# Side-chain swaps in a minibinder against an ErfK/YbiS/YcfS/YnhG family protein

The target was an ErfK/YbiS/YcfS/YnhG family protein from Eubacteriales, possibly a single domain of it. The binder was a helical miniprotein of 66 residues.

Target sequence: MYRIEINTKKRILSLFNDNNLIKHYPVAVGKPSTPTPHGNWTITKKGLWGAQFGGHFMQLSVPWGIYGIHGTDKPWSISQAVSHGCVRMYSNDAAELYNLVPIGTPVYIY

Starting binder: SSLEDLDVEDFMQENMEETLKFAFEEQGLPYDPETAVENNPFAKMSPEEQKELMKKLAAIKEAAAQ

Predicted complex (target, then binder):
Amino acid sequence: MYRIEINTKKRILSLFNDNNLIKHYPVAVGKPSTPTPHGNWTITKKGLWGAQFGGHFMQLSVPWGIYGIHGTDKPWSISQAVSHGCVRMYSNDAAELYNLVPIGTPVYIY
Amino acid sequence: SSLEDLDVEDFMQENMEETLKFAFEEQGLPYDPETAVENNPFAKMSPEEQKELMKKLAAIKEAAAQ
């Protein structure tokens, strides 16, 4: 079973299959004033979004807003705390993750 | 705030549900929160179209704030 861990201090998304680490991805996260929500979430929806979001969008189960893991047209922002709370990936990394993980995949953000 | 300098990704992320609802409304499509992310109208828009749409919403919000 796939699961995702996102370390917001290191700005790394880690993909696991059960206890086996598959891959690390560098990510952008929310700035301090608009932080990426810490917690245990799931991927609830997946969709193709416009070029501004790098194509692929995976919605998280955060109940107070639409937050997601997605690509970006701002690759220079990766590894920075600069978003309004979404997790940005290089667009090819987002596409790879999108095609691997199903709806219901656990996402732990810390 | 200058609409020509609008950072579309930032604007949309700041008000994600509002911007998504607006996009459906402007396309004459019903908004369903259960399917909106999957069926979002942005997927079919060019970057220019997205920017023009978000500029329209930003102007409406600016007017309402006065």
């Amino acid at each position: 079973m796939y699961r995702i861990e996102i370390n917001t201090k290191k700005r790394i998304l880690s993909l696991f299959n059960d206890n086996n680490l598959i891959k690390h991805y560098p990510v952008a996260v929310g700035k301090p004033s608009t932080p990426t929500p810490h917690g245990n979430w799931t991927i609830t929806k997946k969709g193709l979004w416009g070029a501004q979001f790098g194509g692929h969008f995976m919605q998280l189960s955060v109940p107070w807003g639409i937050y997601g893991i997605h690509g970006t047209d701002k690759p220079w922002s990766i590894s920075q705390a600069v978003s309004h709370g979404c997790v940005r990936m290089y667009s090819n990394d987002a596409a790879e993750l999108y095609n691997l993980v199903p709806i219901g995949t656990p996402v732990y953000i810390y | 705030s200058s609409l020509e300098d609008l950072d579309v990704e930032d604007f949309m992320q700041e008000n994600m549900e509002e911007t998504l609802k607006f996009a459906f409304e402007e396309q004459g499509l019903p908004y369903d929160p259960e399917t909106a992310v999957e069926n979002n109208p942005f997927a079919k828009m060019s970057p220019e179209e997205q920017k023009e749409l978000m500029k329209k919403l930003a102007a409406i919000k600016e007017a309402a704030a006065q």

The target site comprised strands bearing Lys45, Trp49, Phe57, His70 and Arg88, and loops bearing Gln52, Phe53, Ile66, Asp73, Lys74, His84 and Cys86. Nothing was measured in the laboratory, so every structure and outcome below is a computational prediction.

Each candidate carried one or two swaps in the binder and was compared with the reference, the best design up to that point. The first reference was the starting binder, which could not be placed reliably on the target.

## The binder's long loop and nearby helices

Swapping phenylalanine 42 to leucine in the loop and glutamine 50 to methionine in helix 3 left predicted affinity essentially unchanged. The placement remained uncertain, so no contacts could be compared, and the reference stood.

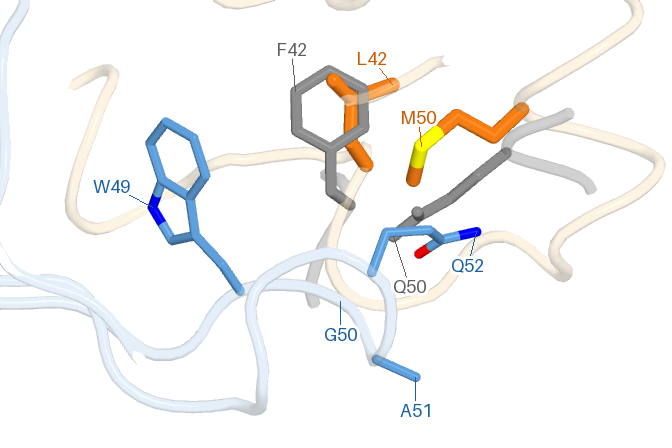
Phenylalanine 42 to leucine and glutamine 50 to methionine near target Trp49 and Gln52, with old side chains gray, new ones orange and target residues blue. Throughout, dashed lines are the polar contacts of just the one model drawn; the text goes by what most predictions agree on, which may be fewer bonds.

A candidate with valine 8 to lysine in helix 1 and alanine 43 to asparagine in the loop was predicted to bind worse. Neither it nor the reference had a dependable position on the target, leaving the decline unexplained.

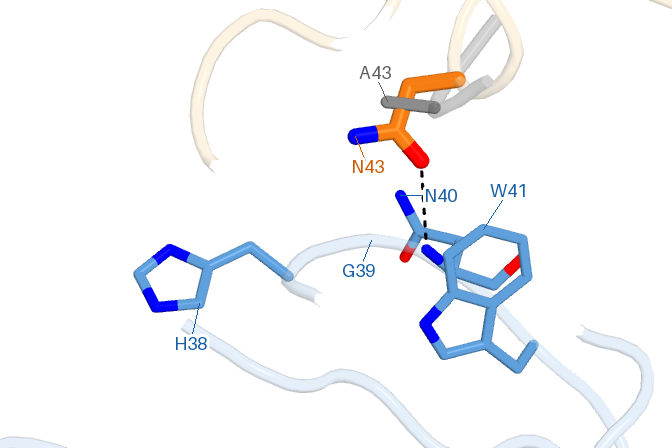
Alanine 43 to asparagine near target His38, Asn40 and Trp41, with the reference overlaid on the candidate's pose.

Valine 37 to isoleucine, in the loop, was expected to enhance affinity. A defined complex now emerged, in which Ile37 lay against the target's Lys45, Trp49, Phe57 and Gln59 and hydrogen bonded to Trp49 through the backbone. The extra carbon probably filled this partly aromatic pocket more completely. This candidate became the reference.

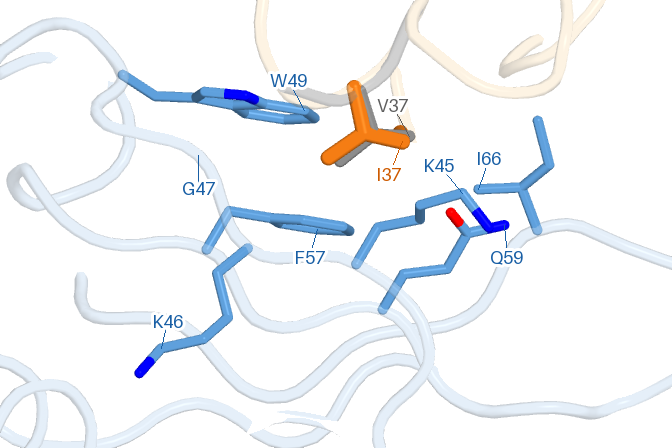
Valine 37 to isoleucine among target Lys45, Trp49, Phe57 and Gln59.

With isoleucine 37 to glutamate, the binder was predicted to bind far worse, and it no longer had a reliable placement. Although the target's Lys45 offered a positive charge nearby, stripping water from a carboxylate beside two aromatic rings was probably too costly. Ile37 stayed.

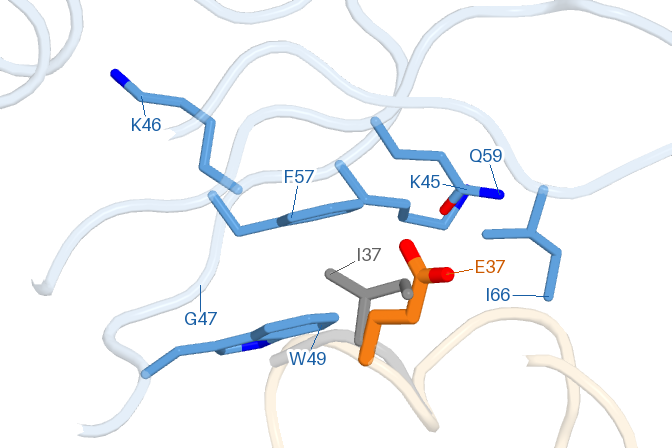
Isoleucine 37 to glutamate, overlaid on the reference pose near target Lys45, Trp49 and Phe57.

## Helix 1 and the loop contacts

Glutamate 9 to asparagine and methionine 12 to glutamate, both in helix 1, were together expected to reduce affinity. Glu9 had formed salt bridges with the target's Lys74 and Arg88, though it also sat near the like-charged Asp73. Met12 had rested against the target's Trp49 and Phe53, an unpromising setting for a charge. The candidate's position was uncertain, and neither swap could be blamed individually.

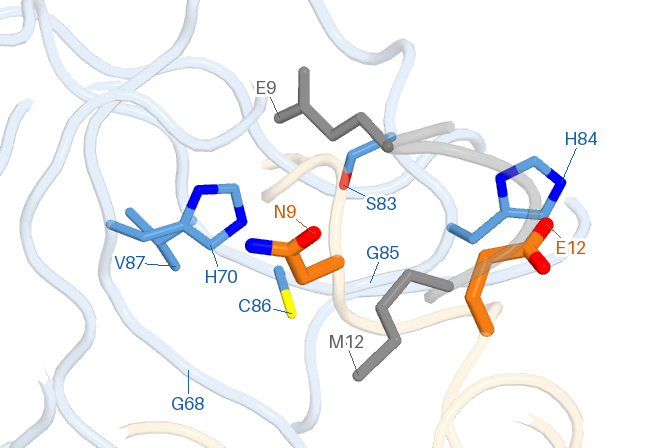
Glutamate 9 to asparagine and methionine 12 to glutamate, overlaid on the reference pose near target His70, His84 and Cys86.

The pairing of glutamine 13 to alanine in helix 1 with glutamate 34 to glutamine in the loop was predicted to bind worse. Gln13 had hydrogen bonded to the target's His70 and the backbone of its His84, while Glu34 had formed a salt bridge with target Lys45. Alanine lacks the polar group and glutamine the charge, so either loss could have left the complex ill defined.

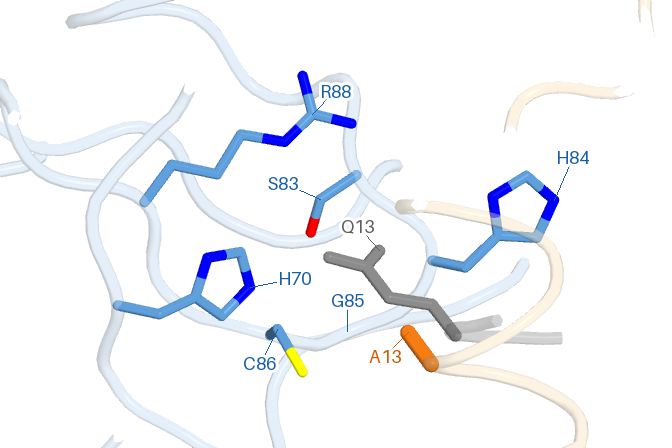
Glutamine 13 to alanine near target His70, His84 and Cys86.

Two loop swaps, proline 33 to glutamine and methionine 45 to asparagine, were expected to reduce affinity. The binder's Pro33 had only grazed target Lys45, and its Met45 had made a backbone hydrogen bond with target Gln52. These sparse contacts did not explain why the placement became unreliable, although a change in loop shape was possible.

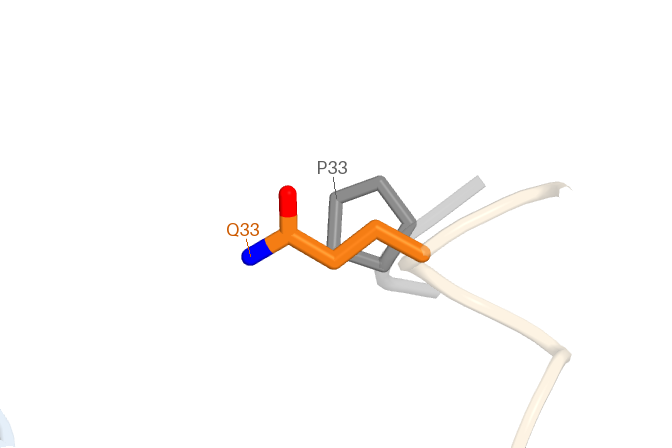
Proline 33 to glutamine, with no target residue close enough to be drawn.

Aspartate 7 to tyrosine, just ahead of helix 1, was predicted to bind far worse. Asp7 had formed a salt bridge with the target's Lys74, which a bulky neutral ring could not reproduce. No trustworthy complex remained, suggesting that a small acidic residue suited this position.

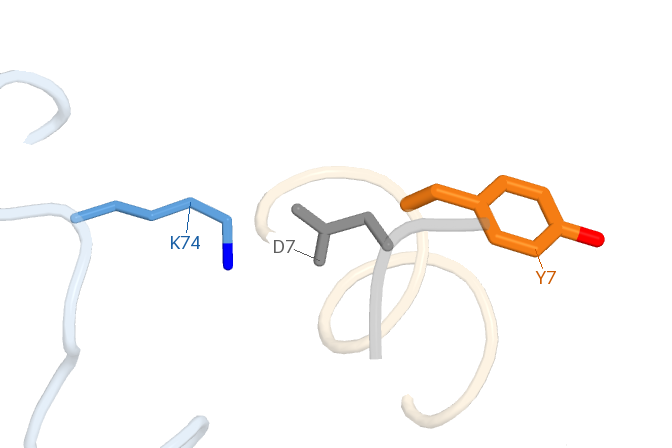
Aspartate 7 to tyrosine beside target Lys74.

Methionine 12 to tyrosine, combined with glutamate 34 to methionine, was expected to reduce affinity sharply. The candidate put a rigid ring where a flexible chain had met the target's Trp49 and Phe53, and it removed the charge paired with target Lys45. Its placement was uncertain, and crowding, the lost salt bridge or both could have been responsible.

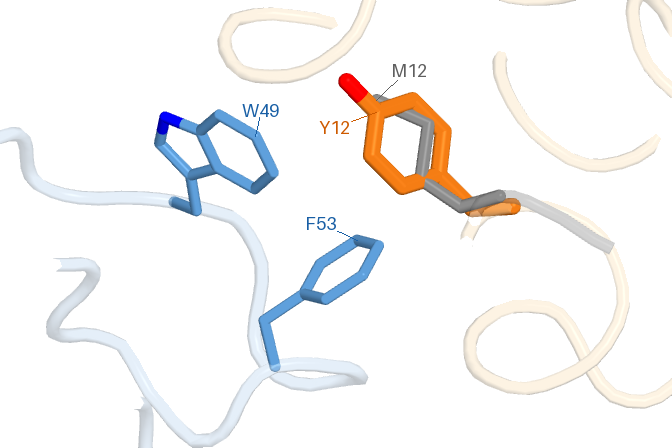
Methionine 12 to tyrosine beside target Trp49 and Phe53.

A candidate carrying aspartate 7 to serine and glutamine 13 to methionine was predicted to bind worse. Serine could not keep the salt bridge to the target's Lys74, and methionine was poorly equipped for the hydrogen bonds to its His70 and His84. The complex was again poorly defined, and the Ile37 design remained the reference.

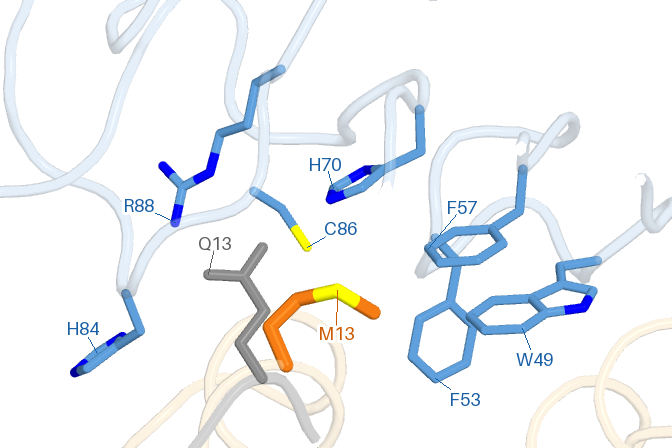
Glutamine 13 to methionine near target His70, His84, Cys86 and Arg88.

Glutamate 9 to serine together with glutamine 13 to glutamate was expected to enhance affinity greatly. Ser9 gave up two salt bridges but hydrogen bonded to the target's Asp73 and Lys74, without the like-charge repulsion from Asp73. Glu13 kept the hydrogen bonds to target His70 and the His84 backbone and took over the salt bridge with target Arg88. The binder's Asp10 also gained a hydrogen bond to target His84.

In effect, a negative charge moved one helical turn, probably to a more complementary setting. The two swaps were not tested separately, and both entered the reference.

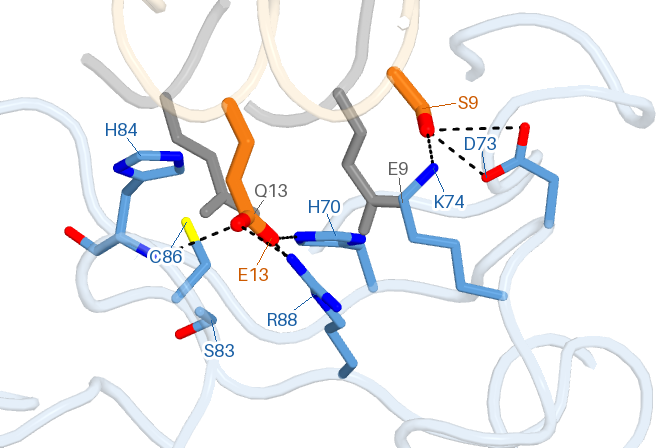
Glutamate 9 to serine and glutamine 13 to glutamate among target His70, Asp73, Lys74, His84 and Arg88.

## Around the target's Trp49 and Phe53

In this background, the reverse swap of isoleucine 37 to valine was predicted to bind worse. Valine met the same target residues, Lys45, Trp49 and Phe57, so the contacts alone did not explain the difference. A looser fit of the shorter side chain was plausible, and isoleucine was retained.

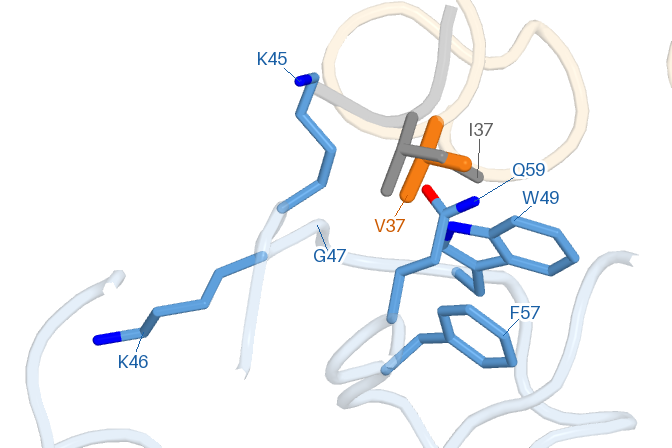
Isoleucine 37 to valine near target Lys45, Trp49 and Phe57.

Methionine 12 to valine with phenylalanine 42 to leucine was expected to enhance affinity. Met12 had by now only brushed the target's Trp49, and Phe42 had leaned on that same ring, whereas both smaller replacements met target Phe53. The binder's Ala43 shifted from target Leu48 to Trp49, and its Ile37 regained the backbone hydrogen bond to Trp49.

Binder Asn40 lost a hydrogen bond to the target's Leu48 backbone, and binder Glu13 lost contact with target Ser83. On balance, the smaller side chains may have let the binder settle better around the two rings. Both swaps were carried forward, with their separate contributions unresolved.

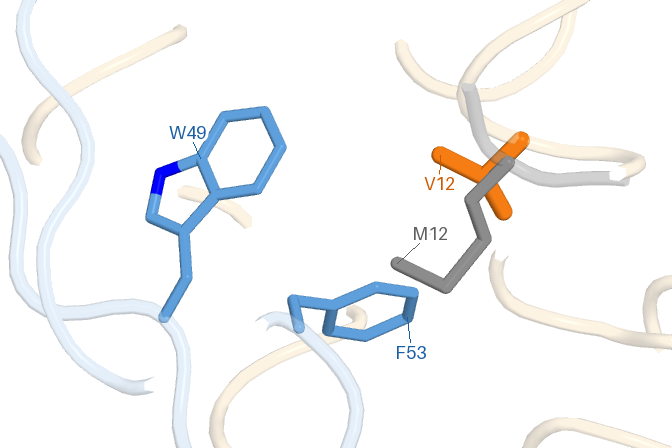
Methionine 12 to valine beside target Trp49 and Phe53.

The candidate with valine 12 to tyrosine was predicted to bind far worse. Tyrosine reached both Trp49 and Phe53 of the target, and the binder's Met54 gained contact with Phe53, but its Leu20 lost contact with Trp49. The large ring probably disturbed the surrounding fit, consistent with the earlier candidate containing Tyr12. Valine stayed.

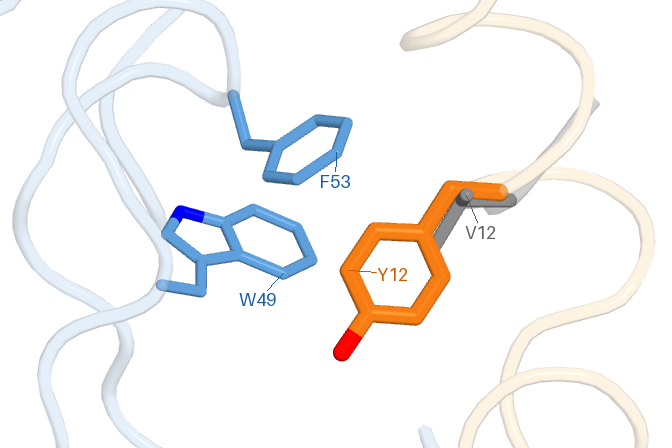
Valine 12 to tyrosine beside target Trp49 and Phe53.

## Helical contacts across the site

Glutamate 13 to arginine was expected to reduce affinity severely. Glu13 had engaged the target's His70, His84, Cys86 and Arg88, and the candidate could not be placed with any certainty. Putting a positive charge where a carboxylate had paired with Arg88 probably turned attraction into repulsion.

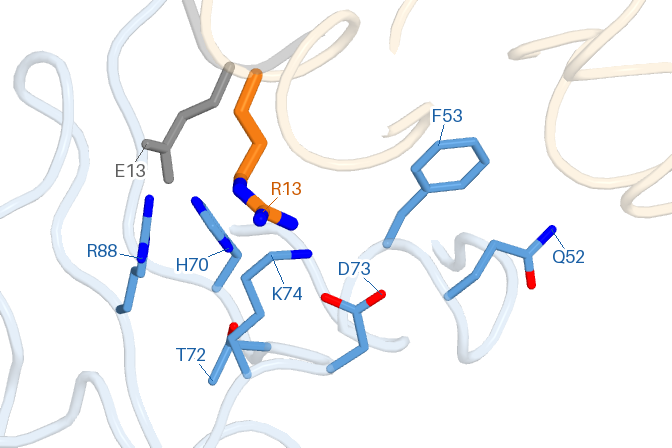
Glutamate 13 to arginine near target His70, Asp73, Lys74 and Arg88.

With proline 47 to arginine in helix 3, the binder was predicted to bind better. Proline had made only marginal contact with the target's Gln52, while arginine lay against it. No salt bridge appeared, so the gain may have come from the longer reach rather than the charge. Arg47 joined the reference.

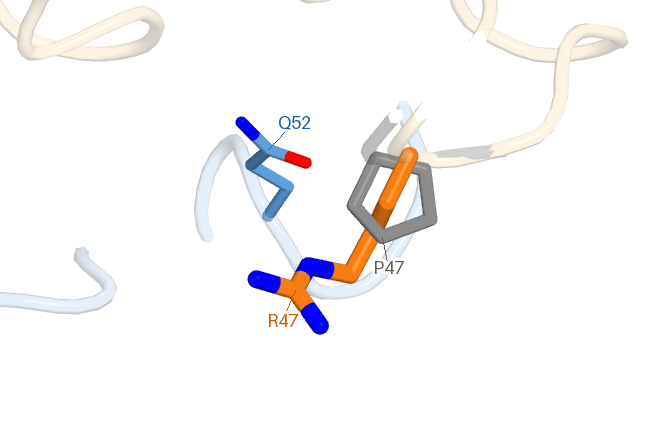
Proline 47 to arginine beside target Gln52.

Leucine 20 to tyrosine, in helix 2, was expected to reduce affinity substantially. Tyrosine kept contact with the target's Trp49 and added its Ile66, while the binder's Val12 and Ala43 gained contacts with target Trp49 and Leu48, respectively. However, binder Ile37 lost contact with target Lys46 and Trp49, including the backbone hydrogen bond. The ring appeared to gain its contacts by displacing a more valuable anchor, and Leu20 was kept.

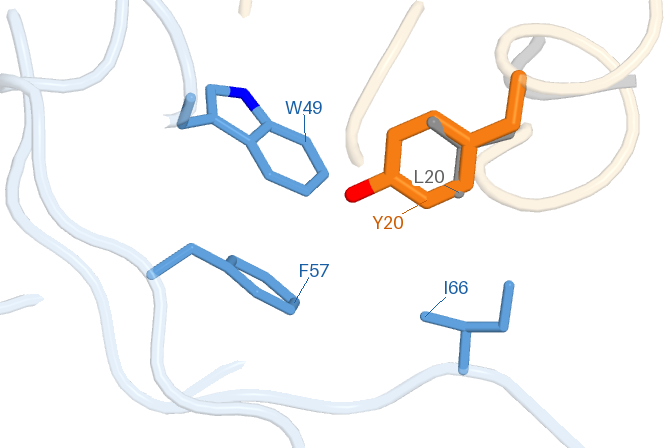
Leucine 20 to tyrosine near target Trp49, Phe57 and Ile66.

## The complete interface

The best design overall was the Arg47 candidate, which differed from the start by Ser9, Val12, Glu13, Ile37, Leu42 and Arg47. It was predicted to bind far better than the starting binder, with a confidently modelled interface.

Final binder: SSLEDLDVSDFVEENMEETLKFAFEEQGLPYDPETAIENNPLAKMSREEQKELMKKLAAIKEAAAQ

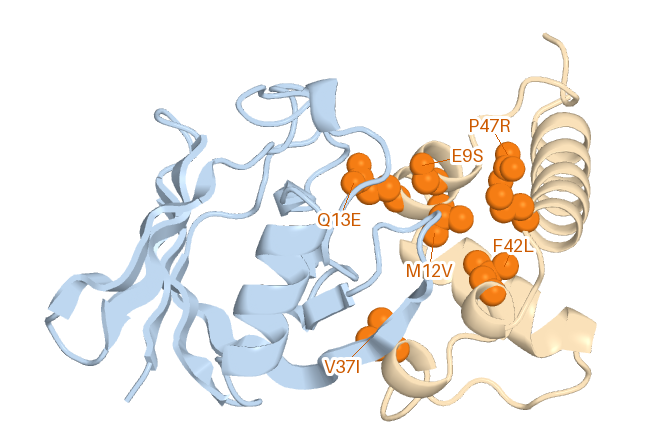
The final complex, with the target pale blue, the binder pale orange and side chains that differ from the start shown as orange spheres.

On the target's aromatic surface, the predictions favored closely fitting aliphatic side chains. Binder Ile37 anchored the loop against target Lys45, Trp49 and Phe57, supported by binder Met16 and Leu20 at Trp49. Binder Val12 and Leu42, favored as a pair, covered target Phe53, and the long side chain of binder Arg47 reached target Gln52.

On the polar surface, they favored acids facing the target's basic residues: binder Asp7 at Lys74, Asp10 and Glu13 at Arg88, and Glu34 at Lys45. Of these, Asp10 was never varied and Glu34 was changed only alongside other swaps. Beside the target's Asp73, a small neutral hydrogen bonder, binder Ser9, was favored in combination with Glu13.

The predictions argued against tyrosine at binder positions 7, 12 and 20, a positive charge at 13, and a shorter or acidic side chain at 37. Extra contacts were no advantage when a bulky ring cost the binder its existing fit around the target's Trp49.